A single tryptophan stands out among the phenylalanines and methionines at the binding site of the bacterial signal transduction protein TRAP. The binder is a nanobody, numbered sequentially along its chain. All structures and binding changes here are computer predictions, with no laboratory measurement behind them.

Target sequence: MYIVTNRIKMKKGFAEKFAPMFTKGGALQEMKGFIKVETWNIQDIEDNDELHVNMWWETLEDFEVWKNSDAFKQAHNRGDSSKDQGESPMLGSEIVVAKVETTTE

Starting binder: QVQLVESGGGLVQAGGSLKVSCAASGRISSDFVFAWFRQAPGKEREFVSGIFYDGSAFYADSVKGRFTISRDNTKNTVSLQMDSLKPEDTAVYYCAAMNLAILLGSGGRFFPYWGQGTQVTVSS

Folding the sequences together gives this model.
Amino acid sequence: MYIVTNRIKMKKGFAEKFAPMFTKGGALQEMKGFIKVETWNIQDIEDNDELHVNMWWETLEDFEVWKNSDAFKQAHNRGDSSKDQGESPMLGSEIVVAKVETTTE
Amino acid sequence: QVQLVESGGGLVQAGGSLKVSCAASGRISSDFVFAWFRQAPGKEREFVSGIFYDGSAFYADSVKGRFTISRDNTKNTVSLQMDSLKPEDTAVYYCAAMNLAILLGSGGRFFPYWGQGTQVTVSS
Repeated sequence: MYIVTNRIKMKKGFAEKFAPMFTKGGALQEMKGFIKVETWNIQDIEDNDELHVNMWWETLEDFEVWKNSDAFKQAHNRGDSSKDQGESPMLGSEIVVAKVETTTE
Repeated sequence: QVQLVESGGGLVQAGGSLKVSCAASGRISSDFVFAWFRQAPGKEREFVSGIFYDGSAFYADSVKGRFTISRDNTKNTVSLQMDSLKPEDTAVYYCAAMNLAILLGSGGRFFPYWGQGTQVTVSS
């Protein structure tokens, strides 16, 4: 079992506002090997917000199928994203992949 | 393959109201967040307001209580109603969009789609 986490830095006050969008239903919840998605509003940060969007997958291959099934990710749209973005409530993001080794209840 | 076109800018006296609109076309889905940014002469572009597919809205502190963002998911239009306008609201107003699904899967850029802007001028 694997956790794929997007660690998203945001301007202060925006983690709470953005969190609901990441847990709304949709095609993700129907994917083979999808287990759950959960958002973590990270505490004890002084100058910004940080939201962790955690996806549990049975295998990494199942996650890769979902990541690659999205036709709107085709190269042309990514080329257009090179333009100056200006200031945004989103300050940066990072994908982290972890294997769940052990769990206790 | 998302295109954004702003309209509705103009000249208005302080204390007045103005509505700007953004027409979005291309491959739009429920994963899109729309936002308004503005850039005053000699200043950096700053965030004004954003709106999720479900109509949940968020605002910069400088405009909260005075500006109202809305979206029509049928027409793919986003509007910003600006009330109690001040001279410091004078700027080019830009419509922007991002796809949260791309951000989830690959960490992509924030707000990769931009319109060309519409001028709002508030005279004293």

Mutated positions belong to the binder, and the residues they touch to the target. Positions 54 to 59 lie in CDR2, and 98 to 113 in CDR3. Each variant is built on and compared with the template, the best design so far.

## Variant 1

Ile102 touches Phe72, Leu104 rests on Phe22, Val53 and Met55, and Arg109 has no steady partner. Does I102A/L104Y/R109P make the binder less effective?

No, it is predicted to be far more effective, and becomes the template. Tyr104 keeps leucine's partners, adds Leu28, Val37 and Trp66, and hydrogen-bonds to Phe22's backbone. Ala102 settles against Ala75 and His76, while Pro109 remains free. Fuller packing in the hydrophobic pocket probably helps, though no mutation is isolated.

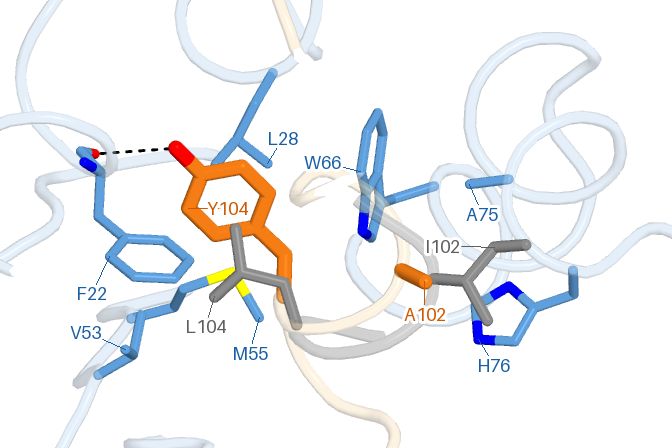
L104Y and I102A near Phe22, Trp66 and His76, with old side chains gray, new ones orange and target residues blue. The close-ups each come from a single predicted structure, whose polar contacts are dashed; the text follows the consensus of the predictions, so the two can differ.

## Variant 2

Ala101 grazes Trp66, Phe72 and Ala75, and Pro109 has no lasting contact. What does A101S/P109A do to binding strength?

Predicted strength falls sharply. Ser101 meets Trp66, Ala109 finds no partner, and the binder shifts. Contacts explain little here, but losing proline may loosen the loop.

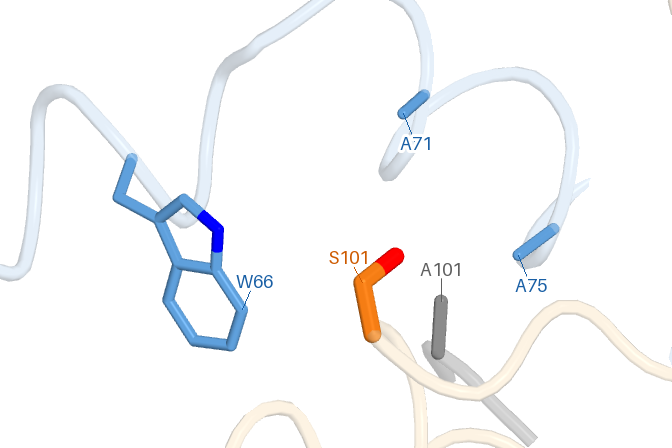
A101S beside Trp66, Ala71 and Ala75.

## Variant 3

Tyr104 fills its pocket, while Tyr113 touches Gly79 and hydrogen-bonds to Asn77's backbone. Does binding get worse or better with Y104F/Y113L?

Much worse, most likely. In a shifted pose, Phe104 leaves Phe22 for a patch including Val4 and Phe63, and Leu113 meets Phe72. Both hydroxyls are gone, and with them hydrogen bonds that may position the loop.

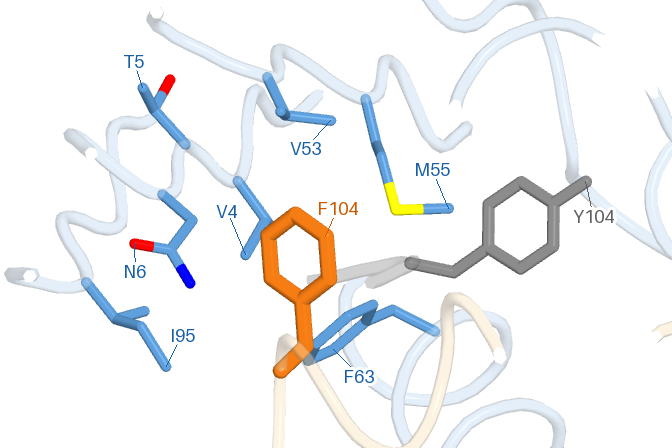
Y104F near Val4, Met55 and Phe63, with the old binder laid onto the new pose.

## Variant 4

Phe58 lies against Phe14, Lys17 and Phe18, Ala101 brushes Trp66, and Gly108 has no steady partner. True or false: F58L/A101K/G108S would favor binding.

False; the prediction strongly disfavors it. The binder moves, and Leu58 touches only Lys17 and Met21. Lys101 reaches Trp66 and Ser69, while Ser108 skims His76 and Met90. Lost aromatic packing is one plausible cost.

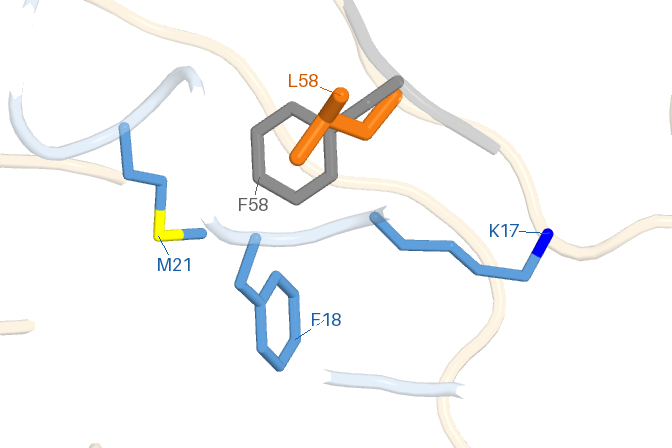
F58L near Lys17, Phe18 and Met21, with the old binder overlaid on the new pose.

## Variant 5

Ala102 sits against Ala75 and His76, with a backbone hydrogen bond to the latter, and Tyr113 contacts Asn77 and Gly79. Does A102T/Y113E make the binder less effective?

Yes, by prediction. Thr102 trades those contacts for Phe72, and Glu113 only grazes Gln74. Since the original isoleucine also touched Phe72, branched side chains may not fit beside His76.

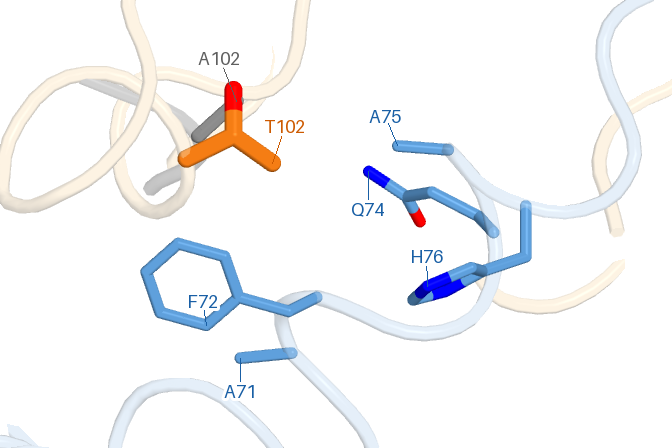
A102T beside Phe72, Ala75 and His76.

## Variant 6

Ser106 touches Phe72 and hydrogen-bonds to His76 and Asn6, while Phe111's backbone bonds to Gln85. How does S106G/F111W affect binding strength?

Predicted strength rises, and this becomes the template. Gly106 retains only the backbone bond to Asn6. Trp111 keeps its backbone bond, leans on Gln85 and hydrogen-bonds to Ser88. The indole's larger face and hydrogen-bond donor may suit this polar loop, although glycine could also contribute.

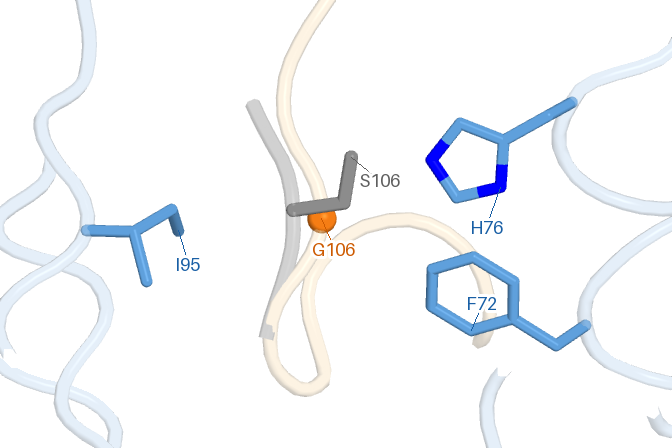
S106G near Phe72, His76 and Ile95.

## Variant 7

Ala101 only skims Trp66 and its neighbors, and Gly107 brushes His76 and Ser93. Is binding worse or better with A101L/G107P?

Better, most likely, and both mutations enter the template. Leu101 rests on Trp66. Pro107 lies against Ile95 with a backbone bond to Ser93, while binder residues 108 and 109 now engage His76. Added nonpolar contact and a stiffer loop may share the credit.

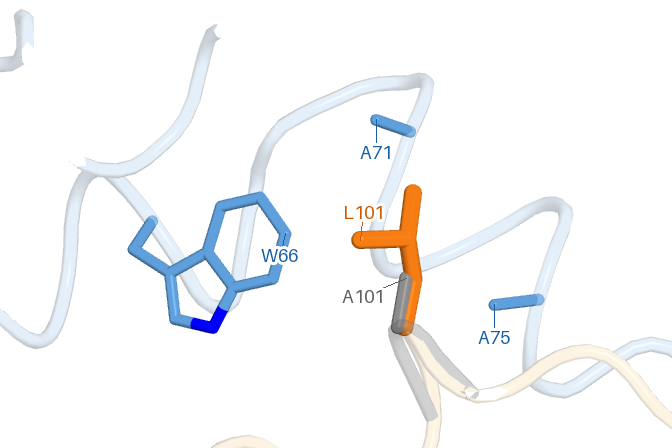
A101L beside Trp66, Ala71 and Ala75.

## Variant 8

Pro109 touches His76 and Arg78. Phe110 covers Ile8, Met90 and Gly92, and its backbone bonds to Gln85. True or false: P109I/F110E would favor binding.

False; predicted binding weakens. Ile109 moves to Met90, Leu91 and Gly92, and Glu110 forms a salt bridge with Arg78. The charge pair apparently cannot repay the lost aromatic packing and the backbone bonds lost at binder positions 107 and 108.

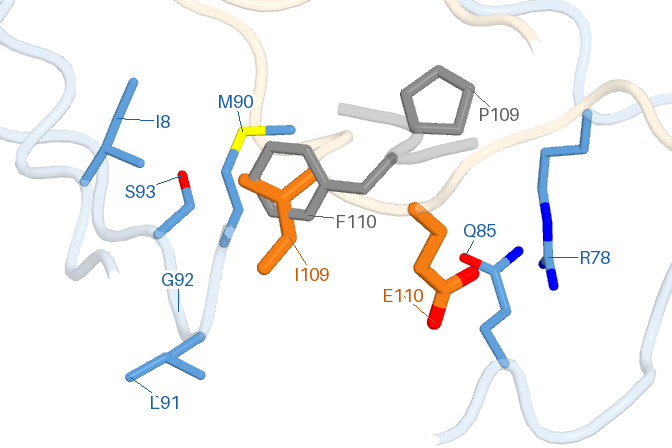
P109I and F110E near Ile8, Arg78 and Met90, with the old binder laid onto the new pose.

## Variant 9

Leu101 lies on Trp66, and Gly108's backbone bonds to His76. Does L101R/G108R make the binder less effective?

Yes, far less in the prediction. Arg101 barely reaches Trp66, Arg108 bonds to Ser93 instead, and the binder's Ala102 loses His76. Two long, charged side chains probably disturb a closely fitted loop.

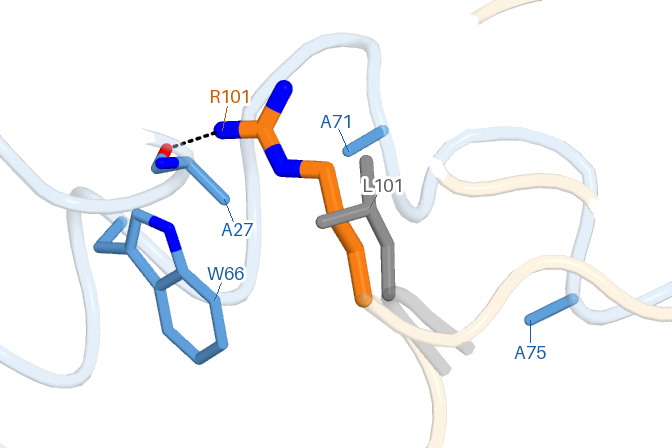
L101R near Ala27, Trp66 and Ala71.

## Variant 10

Leu103 contacts Ile8 and Phe22, with a backbone bond to Asn6. Gly105 lightly touches Val4, Phe63 and nearby residues. What is the effect of L103H/G105Y on binding strength?

Predicted strength drops steeply. His103 loses Ile8. Tyr105 makes extensive contacts, including Phe63, Trp66 and Phe72, but the binder's Leu101 comes off Trp66 and Tyr104 loses its backbone bond there. The new ring may crowd out its neighbors.

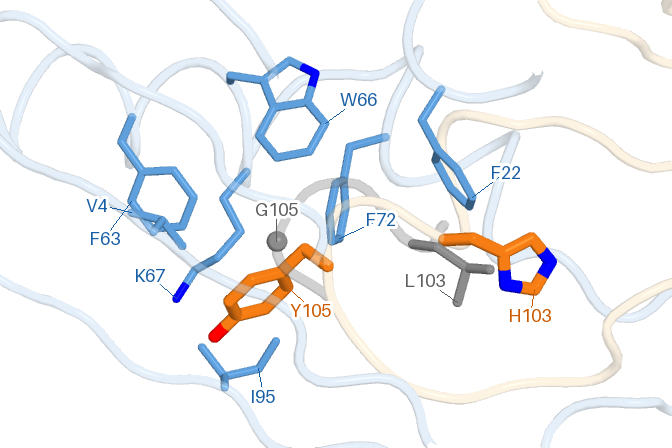
G105Y and L103H near Phe22, Phe63, Trp66 and Phe72.

## Variant 11

Asp54 forms a salt bridge with Lys24, Phe110 covers Ile8, Met90 and Gly92, and Tyr113 touches Gly79. Does binding get worse or better with D54V/F110Q/Y113Q?

Worse, most likely. Val54 meets Met21, while Gln110 and Gln113 merely graze Gln85 and Asn77, respectively. Losing the salt bridge or either ring could be responsible.

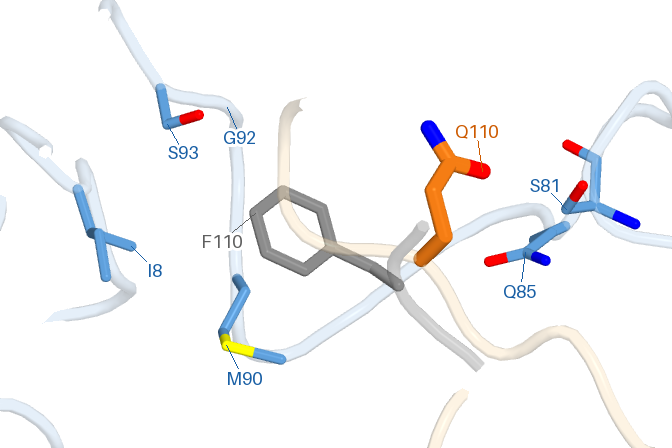
F110Q near Ile8, Gln85 and Met90.

## Variant 12

Tyr104 spans the pocket from Phe22 to Trp66, and Pro109 rests on His76 and Arg78. True or false: Y104L/P109D would favor binding.

False; binding is expected to weaken. Leu104 loses Val37, Val53 and the hydrogen bond to Phe22. Asp109 pairs with Arg78 but leaves His76. Again, a salt bridge to Arg78 seems insufficient compensation.

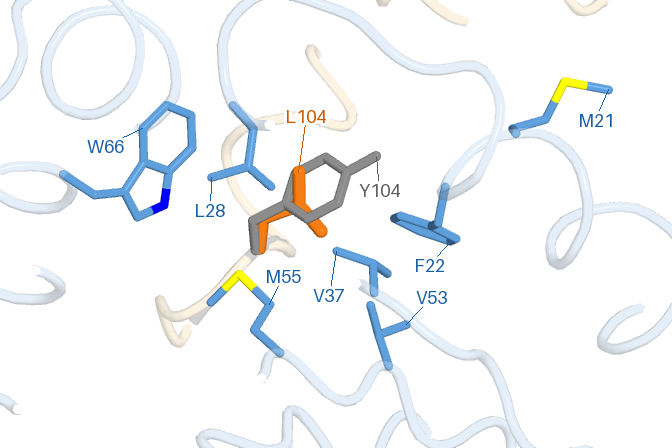
Y104L among Phe22, Val37, Val53 and Trp66.

## Variant 13

Tyr59 brushes Phe14, and Asn99 touches Ala75. Does Y59F/N99P make the binder less effective?

Yes, according to the prediction. Both replacements keep the same contacts, but binder positions 107 to 109 lose links to Ser93 and His76. Proline may distort CDR3 from its base.

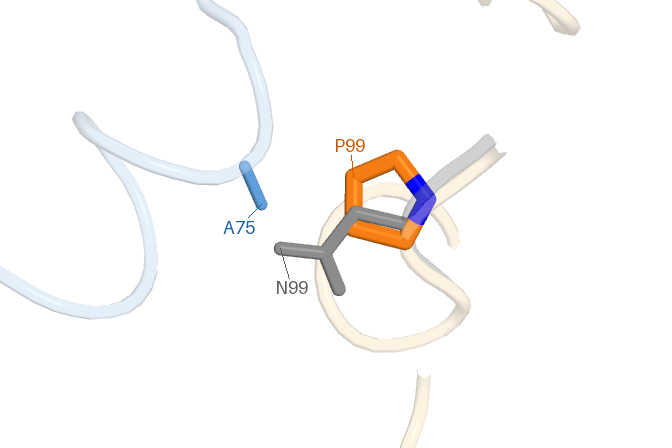
N99P beside Ala75.

## Variant 14

Ser56 grazes Met21, Tyr104 is bonded to Phe22's backbone, and Gly105 skims Val4 and Phe63. How does S56I/Y104F/G105K change binding strength?

Predicted strength decreases greatly. Ile56 has no steady partner, Lys105 pairs with Asp70, and the pose shifts. Phe104 abandons Phe22 as in variant 3, suggesting that tyrosine's hydroxyl holds the ring in place.

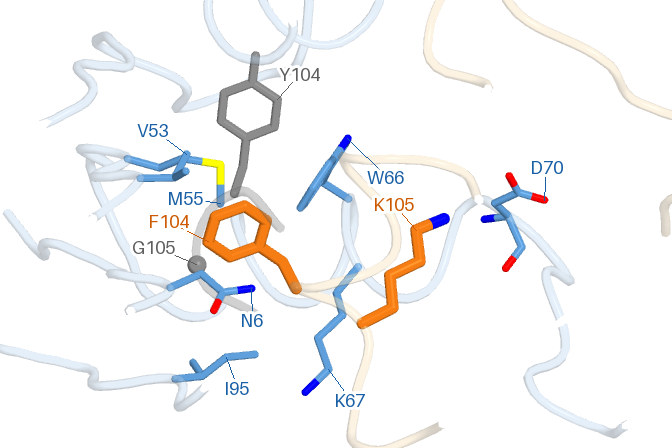
Y104F and G105K near Met55, Trp66 and Asp70, with the old binder overlaid on the new pose.

## Variant 15

Asp54 pairs with Lys24, and Tyr104 reaches across the pocket to Val53 and Met55. Is binding worse or better with D54T/Y104T?

Worse, most likely. Thr54 loses contact, though the binder's Asp31 takes over the salt bridge. Thr104 retains Phe22, Leu28 and the backbone bond to Trp66, but seems too short to fill the pocket.

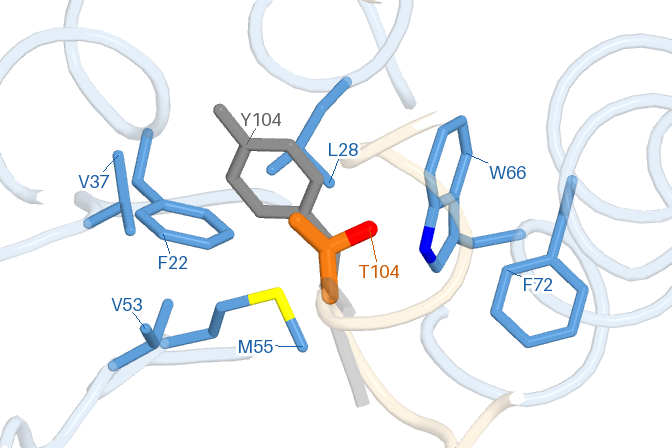
Y104T near Phe22, Leu28, Met55 and Trp66.

## Variant 16

Leu103 lies against Ile8 and Phe22, next to Tyr104 in its pocket. True or false: L103T/Y104L would favor binding.

False; predicted binding is much weaker. Thr103 keeps only the backbone bond to Asn6, and Leu104 touches just Phe22, Val53 and Met55. Shrinking both neighbors probably leaves the hydrophobic center underfilled.

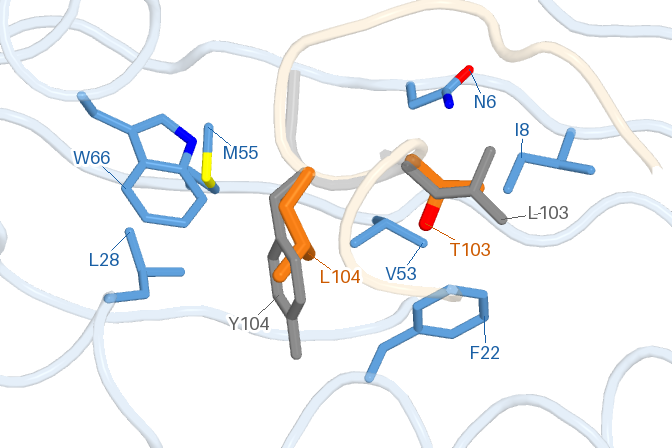
Y104L and L103T near Ile8, Phe22 and Met55.

## Variant 17

Pro107 touches Ile95 and bonds to Ser93, while Phe110 covers Ile8, Met90 and Gly92. Does P107G/F110L make the binder less effective?

Yes, the prediction is weaker. Gly107 bonds to His76 and Ser93 but loses Ile95, and Leu110 touches only Gln85. Like glutamate and glutamine, leucine leaves phenylalanine's patch, so hydrophobicity alone may not suffice there.

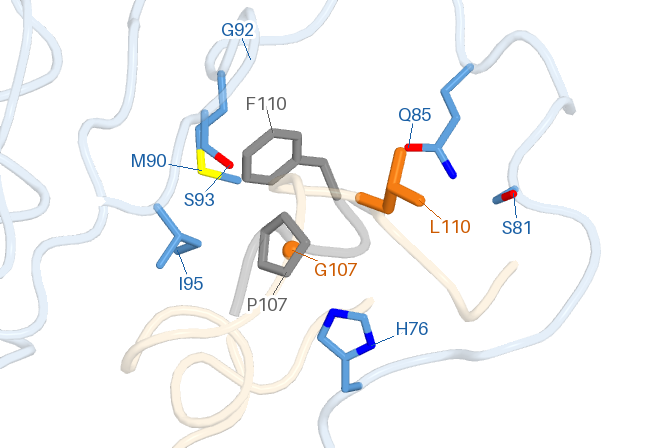
F110L and P107G near Gln85, Met90 and Ile95.

## Variant 18

Met98 contacts Phe18 and Met90, and Leu103 contacts Asn6, Ile8 and Phe22. What does M98L/L103D do to binding strength?

Predicted strength collapses, and no reliable bound arrangement emerges, so new contacts cannot be assigned. Placing aspartate's charge against Ile8 and Phe22 is a plausible cause, though M98L is not tested alone.

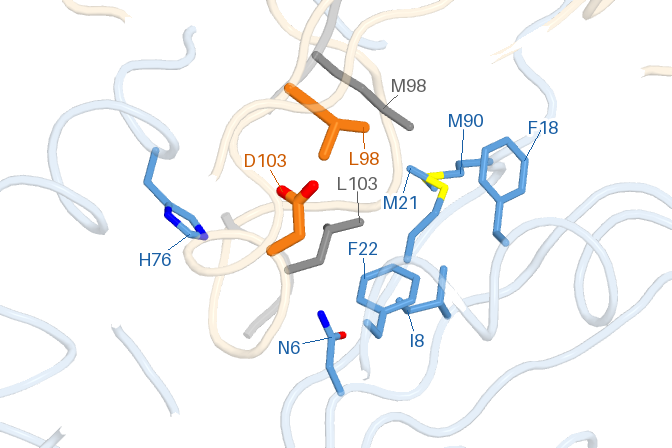
L103D and M98L near Ile8, Phe18, Phe22 and Met90.

## What the target wants

The best design is variant 7, carrying A101L/I102A/L104Y/S106G/G107P/R109P/F111W. It is predicted to bind far better than the starting binder, with a confidently modelled interface.

Final binder: QVQLVESGGGLVQAGGSLKVSCAASGRISSDFVFAWFRQAPGKEREFVSGIFYDGSAFYADSVKGRFTISRDNTKNTVSLQMDSLKPEDTAVYYCAAMNLLALYGGPGPFWPYWGQGTQVTVSS

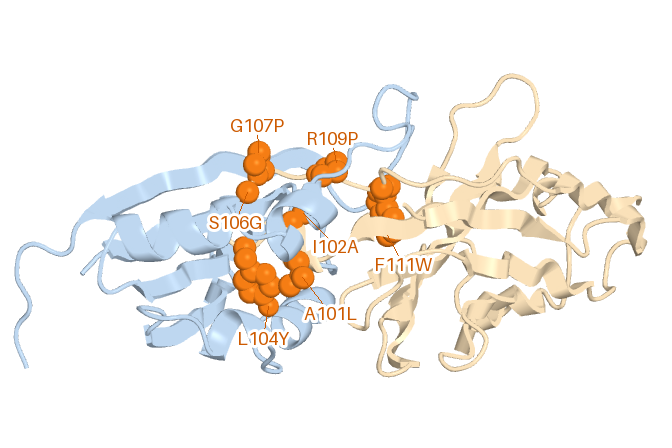
The final complex, with the target pale blue, the binder pale orange and side chains that differ from the start as orange spheres.

Because mutations come in groups, single-position preferences remain inferences. The predictions favor a CDR3 that fills the target's hydrophobic center. Tyrosine at binder position 104 combines bulk with a hydrogen bond to Phe22's backbone, leucines at 101 and 103 cover Trp66 and Ile8, and phenylalanine at 110 covers Ile8 and Met90.

Around these, they favor small residues at 102, 105, 106 and 108, prolines at 107 and 109, tryptophan at 111 and tyrosine at 113. In CDR2, they favor keeping Phe58 against the target's Phe14 and Phe18, and Asp54 opposite its Lys24.

They disfavor charged or polar replacements at 101, 103 and 110, any tested substitute for Tyr104, and proline at 99. New salt bridges or extra contacts appear to be a poor bargain when they cost the loop its packing and backbone hydrogen bonds.